# Minibinder mutations against a nuclear transport factor 2 family protein

The target was a nuclear transport factor 2 family protein from Nocardiopsaceae.

Target sequence: MTVEKEAGPRLDVDTLRHAVEDRDSEAMLSLFTEDAEYELINRNAPPGSPHALHGREEIGAAVRDVFSRDMTHELVSVVIEEDHAAYEELCTYPDGSRVLAIAMLDLTDGRIASCRTIEAWDE

Starting binder sequence: MRLVKRVDLGDLVLLAYKDGDRVAFSMRRKNTAKEEYAIGPMTEKIKRLQKKVIKKAEKEYKKKGKLSKKTEKEIKNFFKEIKKEAKEEKKKR

A model of the two together, with the target as the first chain:
Amino acid sequence: MTVEKEAGPRLDVDTLRHAVEDRDSEAMLSLFTEDAEYELINRNAPPGSPHALHGREEIGAAVRDVFSRDMTHELVSVVIEEDHAAYEELCTYPDGSRVLAIAMLDLTDGRIASCRTIEAWDE
Amino acid sequence: MRLVKRVDLGDLVLLAYKDGDRVAFSMRRKNTAKEEYAIGPMTEKIKRLQKKVIKKAEKEYKKKGKLSKKTEKEIKNFFKEIKKEAKEEKKKR
Repeated sequence: MTVEKEAGPRLDVDTLRHAVEDRDSEAMLSLFTEDAEYELINRNAPPGSPHALHGREEIGAAVRDVFSRDMTHELVSVVIEEDHAAYEELCTYPDGSRVLAIAMLDLTDGRIASCRTIEAWDE
Repeated sequence: MRLVKRVDLGDLVLLAYKDGDRVAFSMRRKNTAKEEYAIGPMTEKIKRLQKKVIKKAEKEYKKKGKLSKKTEKEIKNFFKEIKKEAKEEKKKR
């Protein structure tokens, strides 16, 4: 007797690309679970003191702030699995400075339940 | 961390965050990736300084449409105070 394991939904890459590249905050937030946990690690928020956001409301405030900035976003690459995903995003400010972000995602029913983002910045 | 205050001051944006007994504060300009950021304990000194700096910046911007370099320096000094308090907290632990 074989136990079949049903494939669950995957991360909606089309929505992710639109949200990132068109700075659509509501589309981006639709990808997260209501109780999602988000952790940002960069030069200002090192691993020992990360910038943590709890739930869609806190994540929403951060996304709206970032997407309100005068910069371009490019979804450079995406790796998709059933319970996990990762994506690479390049943001470019008007002064030419760039932020490269790698986000590691844990998924529940195709939505982001946990996200850890690491950023590197031009000086 | 919960965003508790966003202050738009023209090309500057100030963000204040709170998570329990911790505070974080951010300042950035809209056209660059550069950001000043600090996180530390929510002491009475930090509460008082945060209120003072934000109120002063908001009033000056409302009245003049921009911040003086003196006020920007005061905001930067506030970041140093948060970091100082964080260092002092670590030493006592």

All structures and outcomes reported here were predicted by a model, and none was measured experimentally.

## 1. T32K and A33P

With T32K and A33P, the modelled interface deteriorated relative to the starting binder, which served as the reference. In that binder's loop, Thr32 had hydrogen-bonded to target Asp95, while Ala33 lay against target Tyr93 and made a backbone hydrogen bond to Ser97. The candidate could not be placed reliably, and the two effects could not be separated.

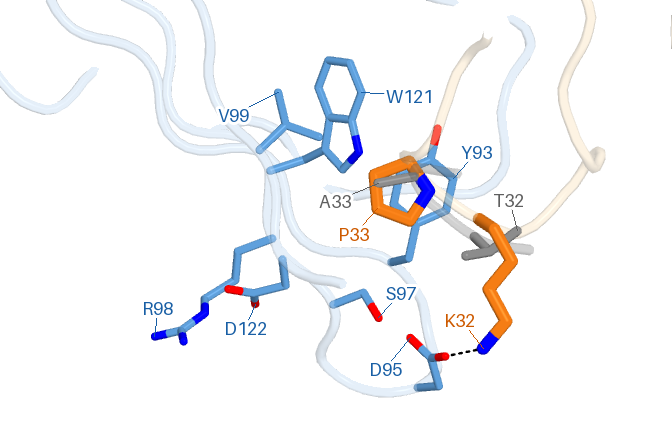
A33P and T32K near target Tyr93, Asp95 and Ser97, with old side chains gray, new ones orange and target residues blue. Each close-up shows one of several predicted models, with close polar atoms joined by dashes; the text goes by what most predictions agree on, which may be fewer bonds.

## 2. R2F and K34L

R2F with K34L was predicted to be strongly deleterious. Binder Arg2 had only grazed target Glu58, whereas Lys34 had hydrogen-bonded to the backbone of target Glu123. Leucine's side chain cannot donate that bond, which may have contributed, but the new binding mode was uncertain.

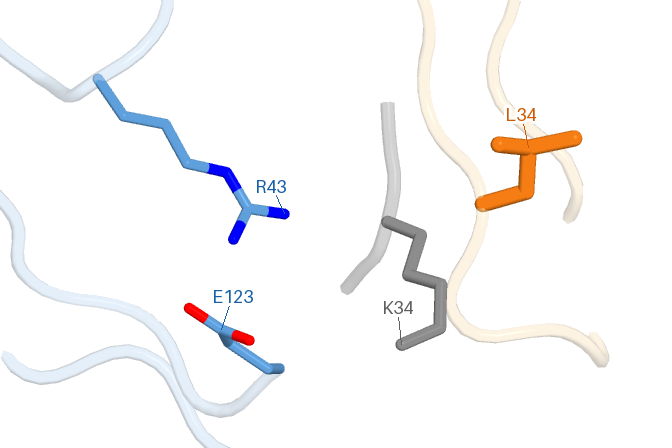
K34L overlaid on the reference pose, near target Arg43 and Glu123.

## 3. N31D

N31D alone caused a large deterioration of the modelled interface. Binder Asn31 had rested on target Pro94 and formed a backbone hydrogen bond with Asp95. Aspartate keeps the shape but adds a negative charge, so repulsion from this acidic part of the target plausibly explains why no dependable pose emerged.

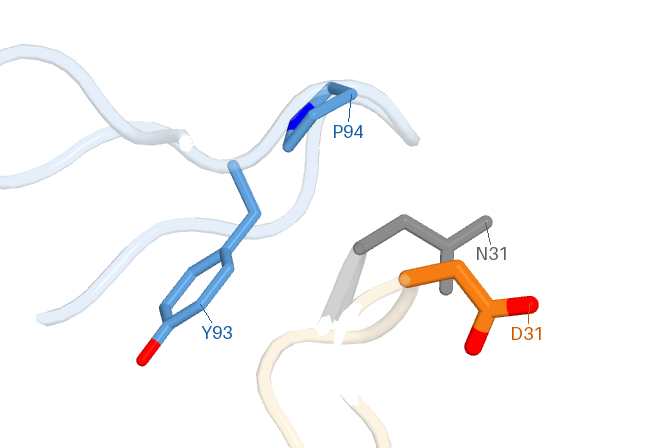
N31D overlaid on the reference pose, near target Tyr93 and Pro94.

## 4. Y17N and T32M

The modelled interface deteriorated sharply under Y17N and T32M. Binder Tyr17 had packed against target His51, a contact the smaller asparagine would struggle to reproduce. Methionine also lacks the hydroxyl that Thr32 offered target Asp95. Either loss might have left the candidate's position unresolved.

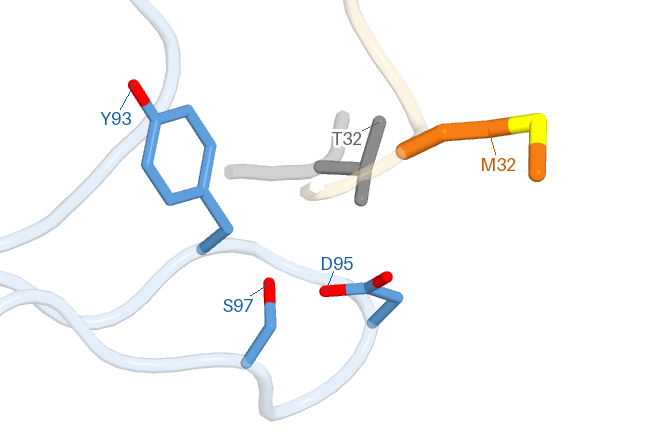
T32M overlaid on the reference pose, near target Tyr93, Asp95 and Ser97.

## 5. M1H and L3N

Combining M1H and L3N was predicted to be highly deleterious. In the binder's first strand, Met1 had contacted target His51 and paired with the Ala52 backbone, and Leu3 had lain against target Ala61. More polar side chains may have suited this packing poorly, although no reliable complex was available for comparison.

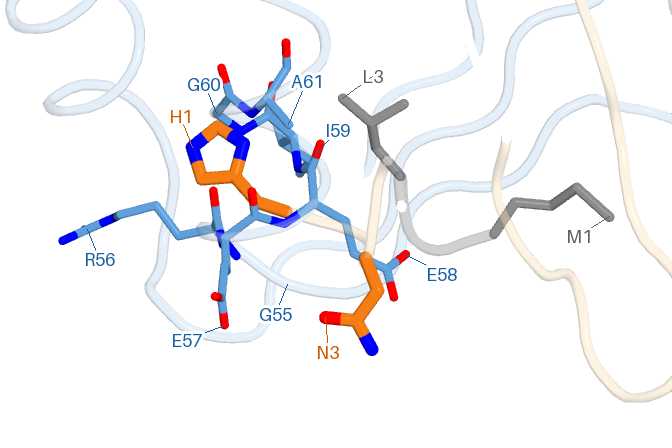
M1H and L3N overlaid on the reference pose, near target Glu58 and Ala61.

## 6. R2Q and T32V

For R2Q with T32V, the modelled interface deteriorated greatly. Binder Arg2 had little contact to lose, while valine replaced the Thr32 hydroxyl with a methyl group unable to hydrogen-bond to target Asp95. That loss was a possible cause, but the mutations were confounded and the pose was uncertain.

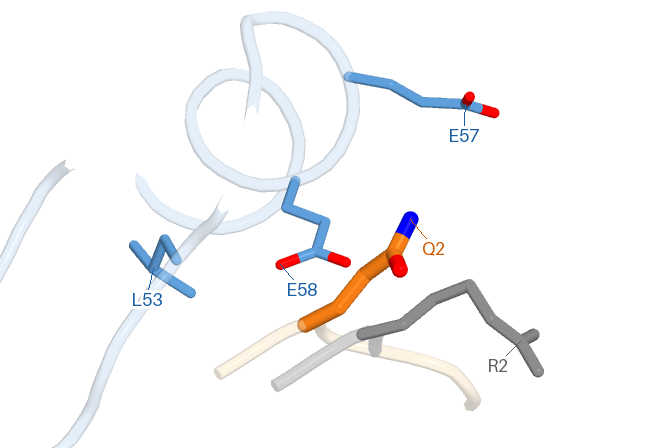
R2Q overlaid on the reference pose, near target Leu53, Glu57 and Glu58.

## 7. R2Y and R6N

R2Y with R6N was predicted to be neutral, and the reference was retained. Binder Tyr2 just reached target Ala52, and Asn6 only brushed target Asp65, with which Arg6 had formed a salt bridge. Binder Asp19 gained a hydrogen bond to target Ser49, and Tyr37 switched its bond from target His51 to the Asn44 backbone. The salt bridge thus appeared dispensable, or its loss was offset.

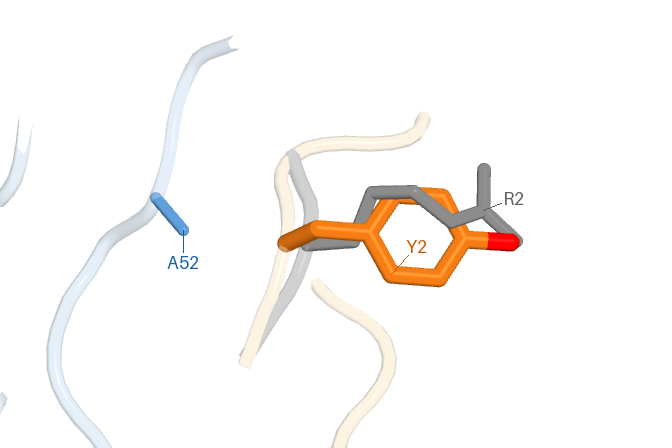
R2Y near target Ala52, with the old binder overlaid on the new pose.

## 8. N31D and I39S

A large deterioration of the modelled interface followed N31D and I39S. Binder Ile39, in the fourth strand, had made only marginal contact with target Ser49. N31D had sufficed to unsettle the pose in candidate 3, so the same result here revealed little about serine.

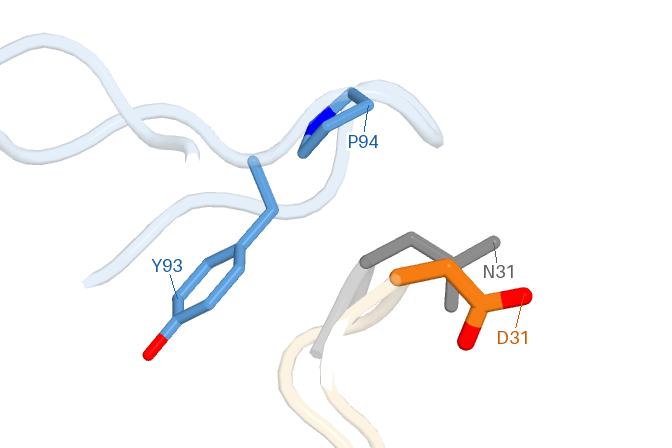
N31D overlaid on the reference pose, beside target Tyr93 and Pro94.

## 9. R2L and A33N

R2L and A33N together were predicted to be strongly deleterious. Binder position 2 had been peripheral, whereas Ala33 had sat directly on target Tyr93. A polar amide may have fitted poorly against that ring, though this could not be checked without a trustworthy pose.

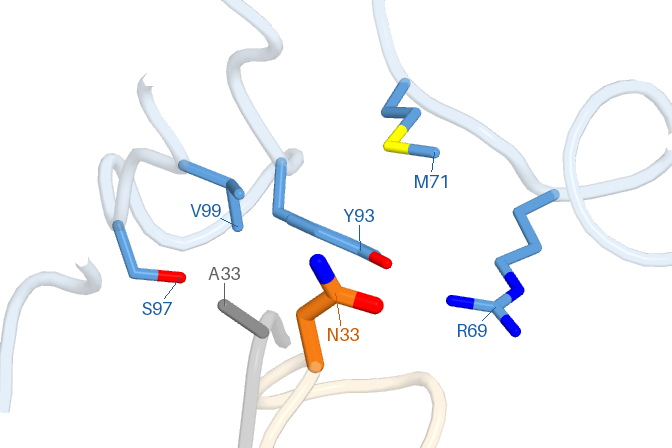
A33N overlaid on the reference pose, near target Tyr93, Ser97 and Val99.

## 10. L15Y and A33P

With L15Y and A33P, the modelled interface improved greatly, and this candidate became the reference. In the binder's second strand, Leu15 had scarcely reached target Asp65. Tyr15 packed against it and hydrogen-bonded to both Asp65 and target Arg69, as a long side chain ending in a hydroxyl can. Binder Pro33 lacked alanine's backbone bond but nestled against target Tyr93, Ser97 and Trp121, consistent with proline's liking for aromatic rings.

Neither mutation was tested alone. However, A33P had also appeared in candidate 1, so its effect evidently had to be read alongside its partner mutation.

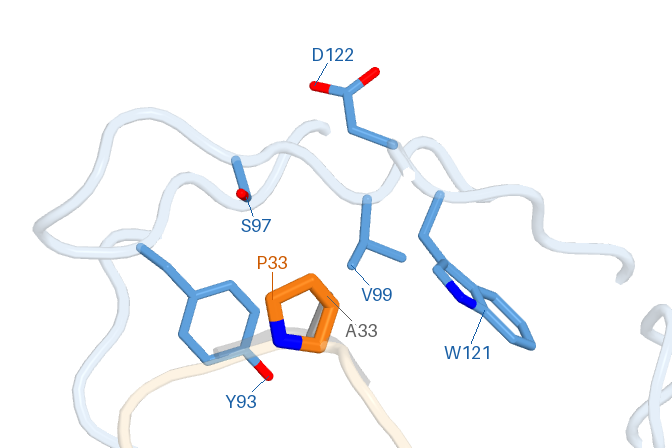
A33P near target Tyr93, Ser97 and Trp121.

## 11. M1A and K34Y

The pair M1A and K34Y was predicted to be highly deleterious. Binder Ala1 kept the backbone bond to target Ala52 and added one to Glu58, but lost the Pro50 bond and Ser49 packing. Binder Tyr34 found no stable partner. The pose shifted, breaking the bonds from binder Tyr15 to target Arg69 and from binder Lys30 to target Asp70, so the damage appeared to extend beyond the mutated sites.

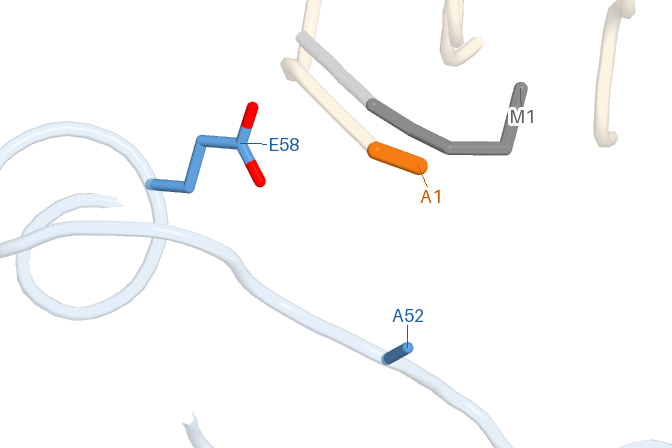
M1A near target Ala52 and Glu58, with the old binder overlaid on the new pose.

## 12. A16K

The modelled interface deteriorated with A16K. Neither residue at this position in the binder's second strand contacted the target consistently. Binder Met1 left target Ser49, and Tyr37 gained a bond to the target Asn44 backbone, but these changes did not clearly explain the result.

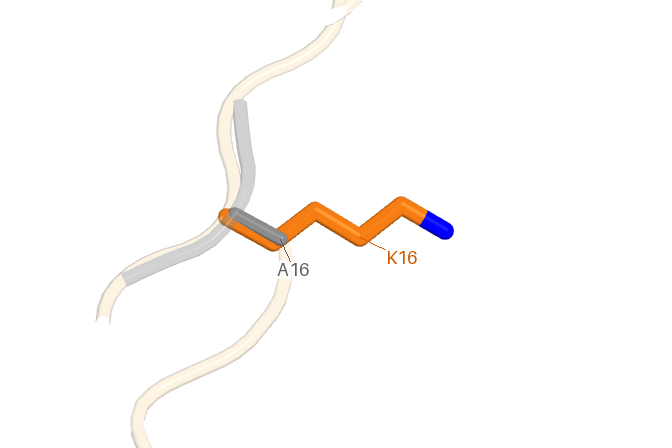
A16K, with no target residue close enough to be drawn.

## 13. K30S and K34A

Under K30S and K34A, the modelled interface deteriorated substantially. Binder Lys30 had shared a backbone hydrogen bond with target Asp70, whereas Ser30 merely skimmed that region. Ala34 lost the faint contact with target Glu123, and binder Tyr37 disengaged from target His51. New bonds to target Ser49 and Asn44 apparently did not compensate.

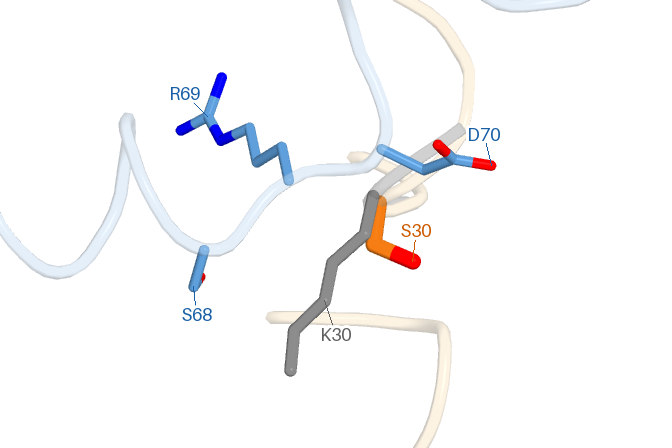
K30S near target Ser68, Arg69 and Asp70.

## 14. E35H

On its own, E35H was predicted to be strongly deleterious. Glu35, in the binder's loop, had hydrogen-bonded to target Asn44. The candidate had no well-defined placement, suggesting that histidine's shorter, largely uncharged ring could not stand in for the flexible carboxylate.

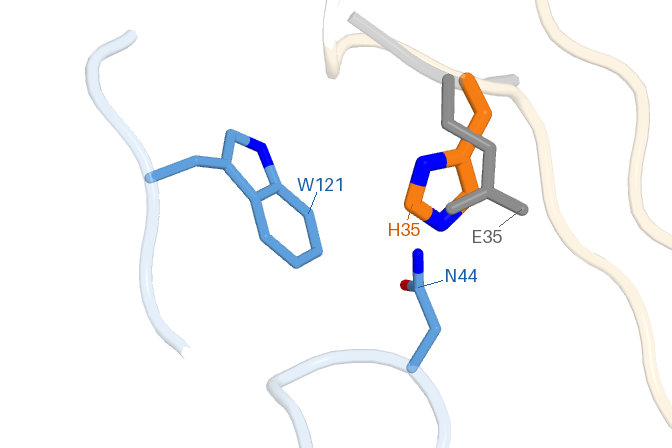
E35H near target Asn44 and Trp121.

## 15. L3H and P33L

L3H with P33L produced a large deterioration of the modelled interface. Binder Leu3 had no persistent contact in the reference, but Pro33 had fitted against target Tyr93, Ser97 and Trp121. Leucine is bulkier and leaves the backbone freer, which may have disturbed that fit, although the pose was unresolved and L3H could also have contributed.

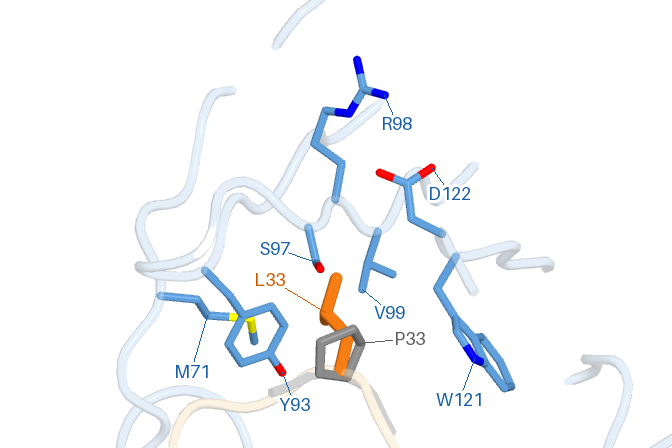
P33L overlaid on the reference pose, near target Tyr93, Ser97 and Trp121.

## 16. R6I

R6I was predicted to be beneficial and was carried into the new reference. The salt bridge from binder Arg6 to target Asp65 gave way to Ile6 packing on target Ala61 and Ala62. Binder Leu3 gained a backbone bond to target Ala52 and contacts with Leu53 and Glu58, although Tyr15 lost its bond to target Arg69. A branched, nonpolar residue probably seated the first strand better against the target's alanine patch.

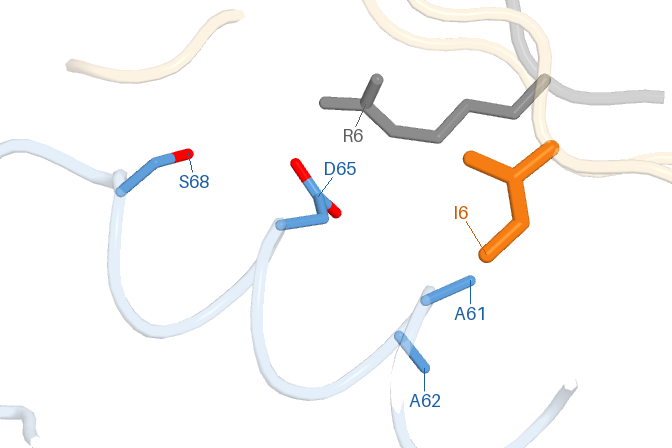
R6I near target Ala61, Ala62 and Asp65.

## 17. R28Q and T32K

The modelled interface deteriorated when R28Q was combined with T32K. In the binder's third strand, Gln28 replaced a like-charge pairing with target Arg69 by a hydrogen bond, but lost arginine's packing on target Trp121. Lys32, like threonine, only grazed target Tyr93. Despite new salt bridges to target Glu58 and Arg43, the lost packing and a broken bond from binder Lys30 to target Ser68 may have mattered more.

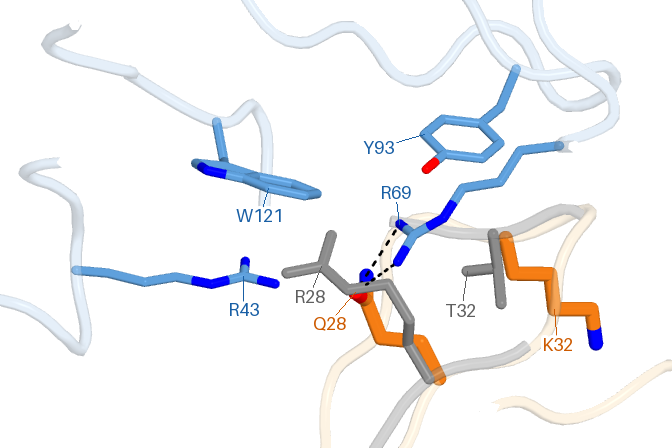
R28Q and T32K near target Arg69, Tyr93 and Trp121.

## 18. N31D and T32K

N31D with T32K was predicted to be severely deleterious. Both original binder residues had lightly touched target Tyr93, and Asn31 also bordered target Asp70. As with every Asp31 candidate, no reliable pose was found, again consistent with an unfavorable negative charge near acidic target residues.

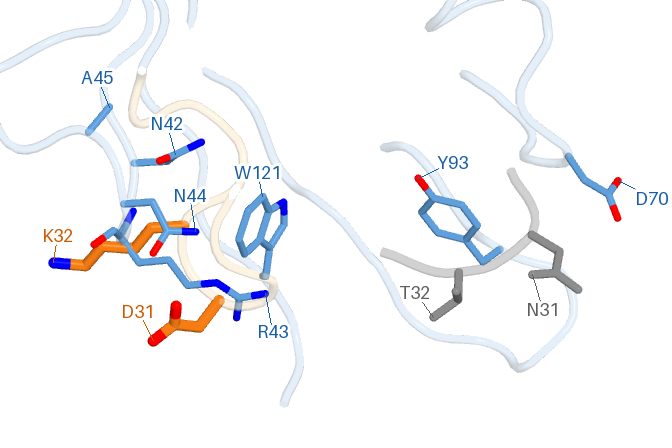
N31D and T32K overlaid on the reference pose, near target Asp70 and Tyr93.

## 19. I39E and Q50I

With I39E and Q50I, the modelled interface improved, and both mutations were kept. Binder Glu39 gave up a slight contact with target Ser49, and position 50, in the binder's first helix, had no lasting target contact before or after. Binder Arg28 stopped packing on target Arg69 and formed a salt bridge with Glu119. Any benefit was probably indirect and could not be assigned to either mutation.

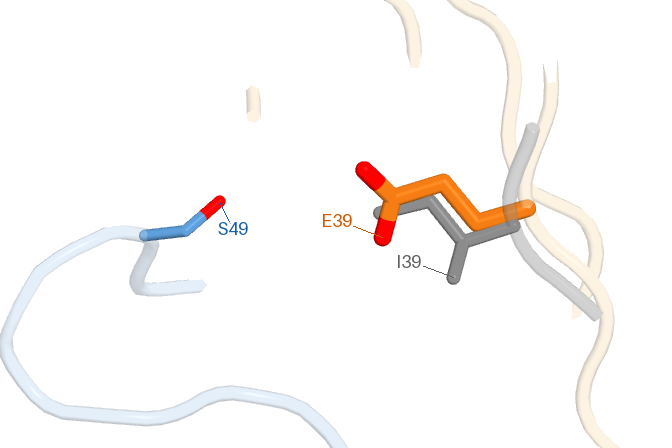
I39E near target Ser49.

## Final design and target preferences

Candidate 19 was the best design overall. It carried R6I, L15Y, A33P, I39E and Q50I, and its confidently modelled interface was greatly improved over the start.

Final binder sequence: MRLVKIVDLGDLVLYAYKDGDRVAFSMRRKNTPKEEYAEGPMTEKIKRLIKKVIKKAEKEYKKKGKLSKKTEKEIKNFFKEIKKEAKEEKKKR

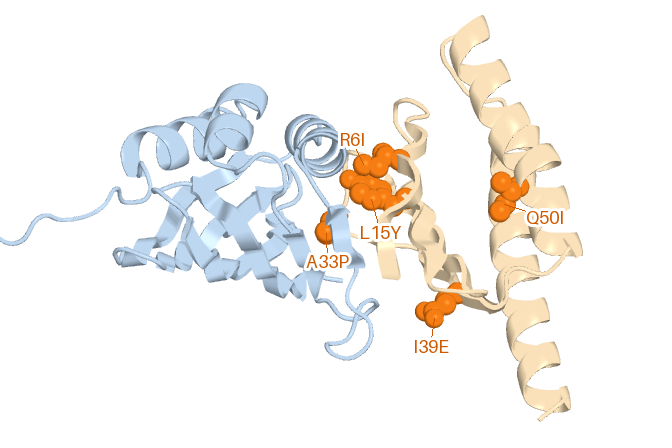
The final complex, with the target pale blue, the binder pale orange and side chains that differ from the start as orange spheres.

Along the binder's first two strands, the predictions favored backbone pairing of Met1 and Leu3 with target Ala52, and a nonpolar residue at position 6 against target Ala61 and Ala62, in preference to a salt bridge. The best design placed Tyr15 on target Asp65 and both Tyr17 and Tyr37 on target His51, each combining packing with a hydrogen bond. Binder Arg28 paired with target Glu119 despite lying near Arg69.

In the binder's loop, the predictions favored Lys30 bonding to target Ser68 and Asp70, a compact proline at position 33 against target Tyr93 and Trp121, and Glu35 reaching target Asn44. The clearest mutations to avoid were N31D, E35H and A16K, each predicted to be deleterious alone. Every replacement of binder Thr32 or Lys34, and asparagine or leucine at position 33, was also disfavored, though only in combination with other mutations.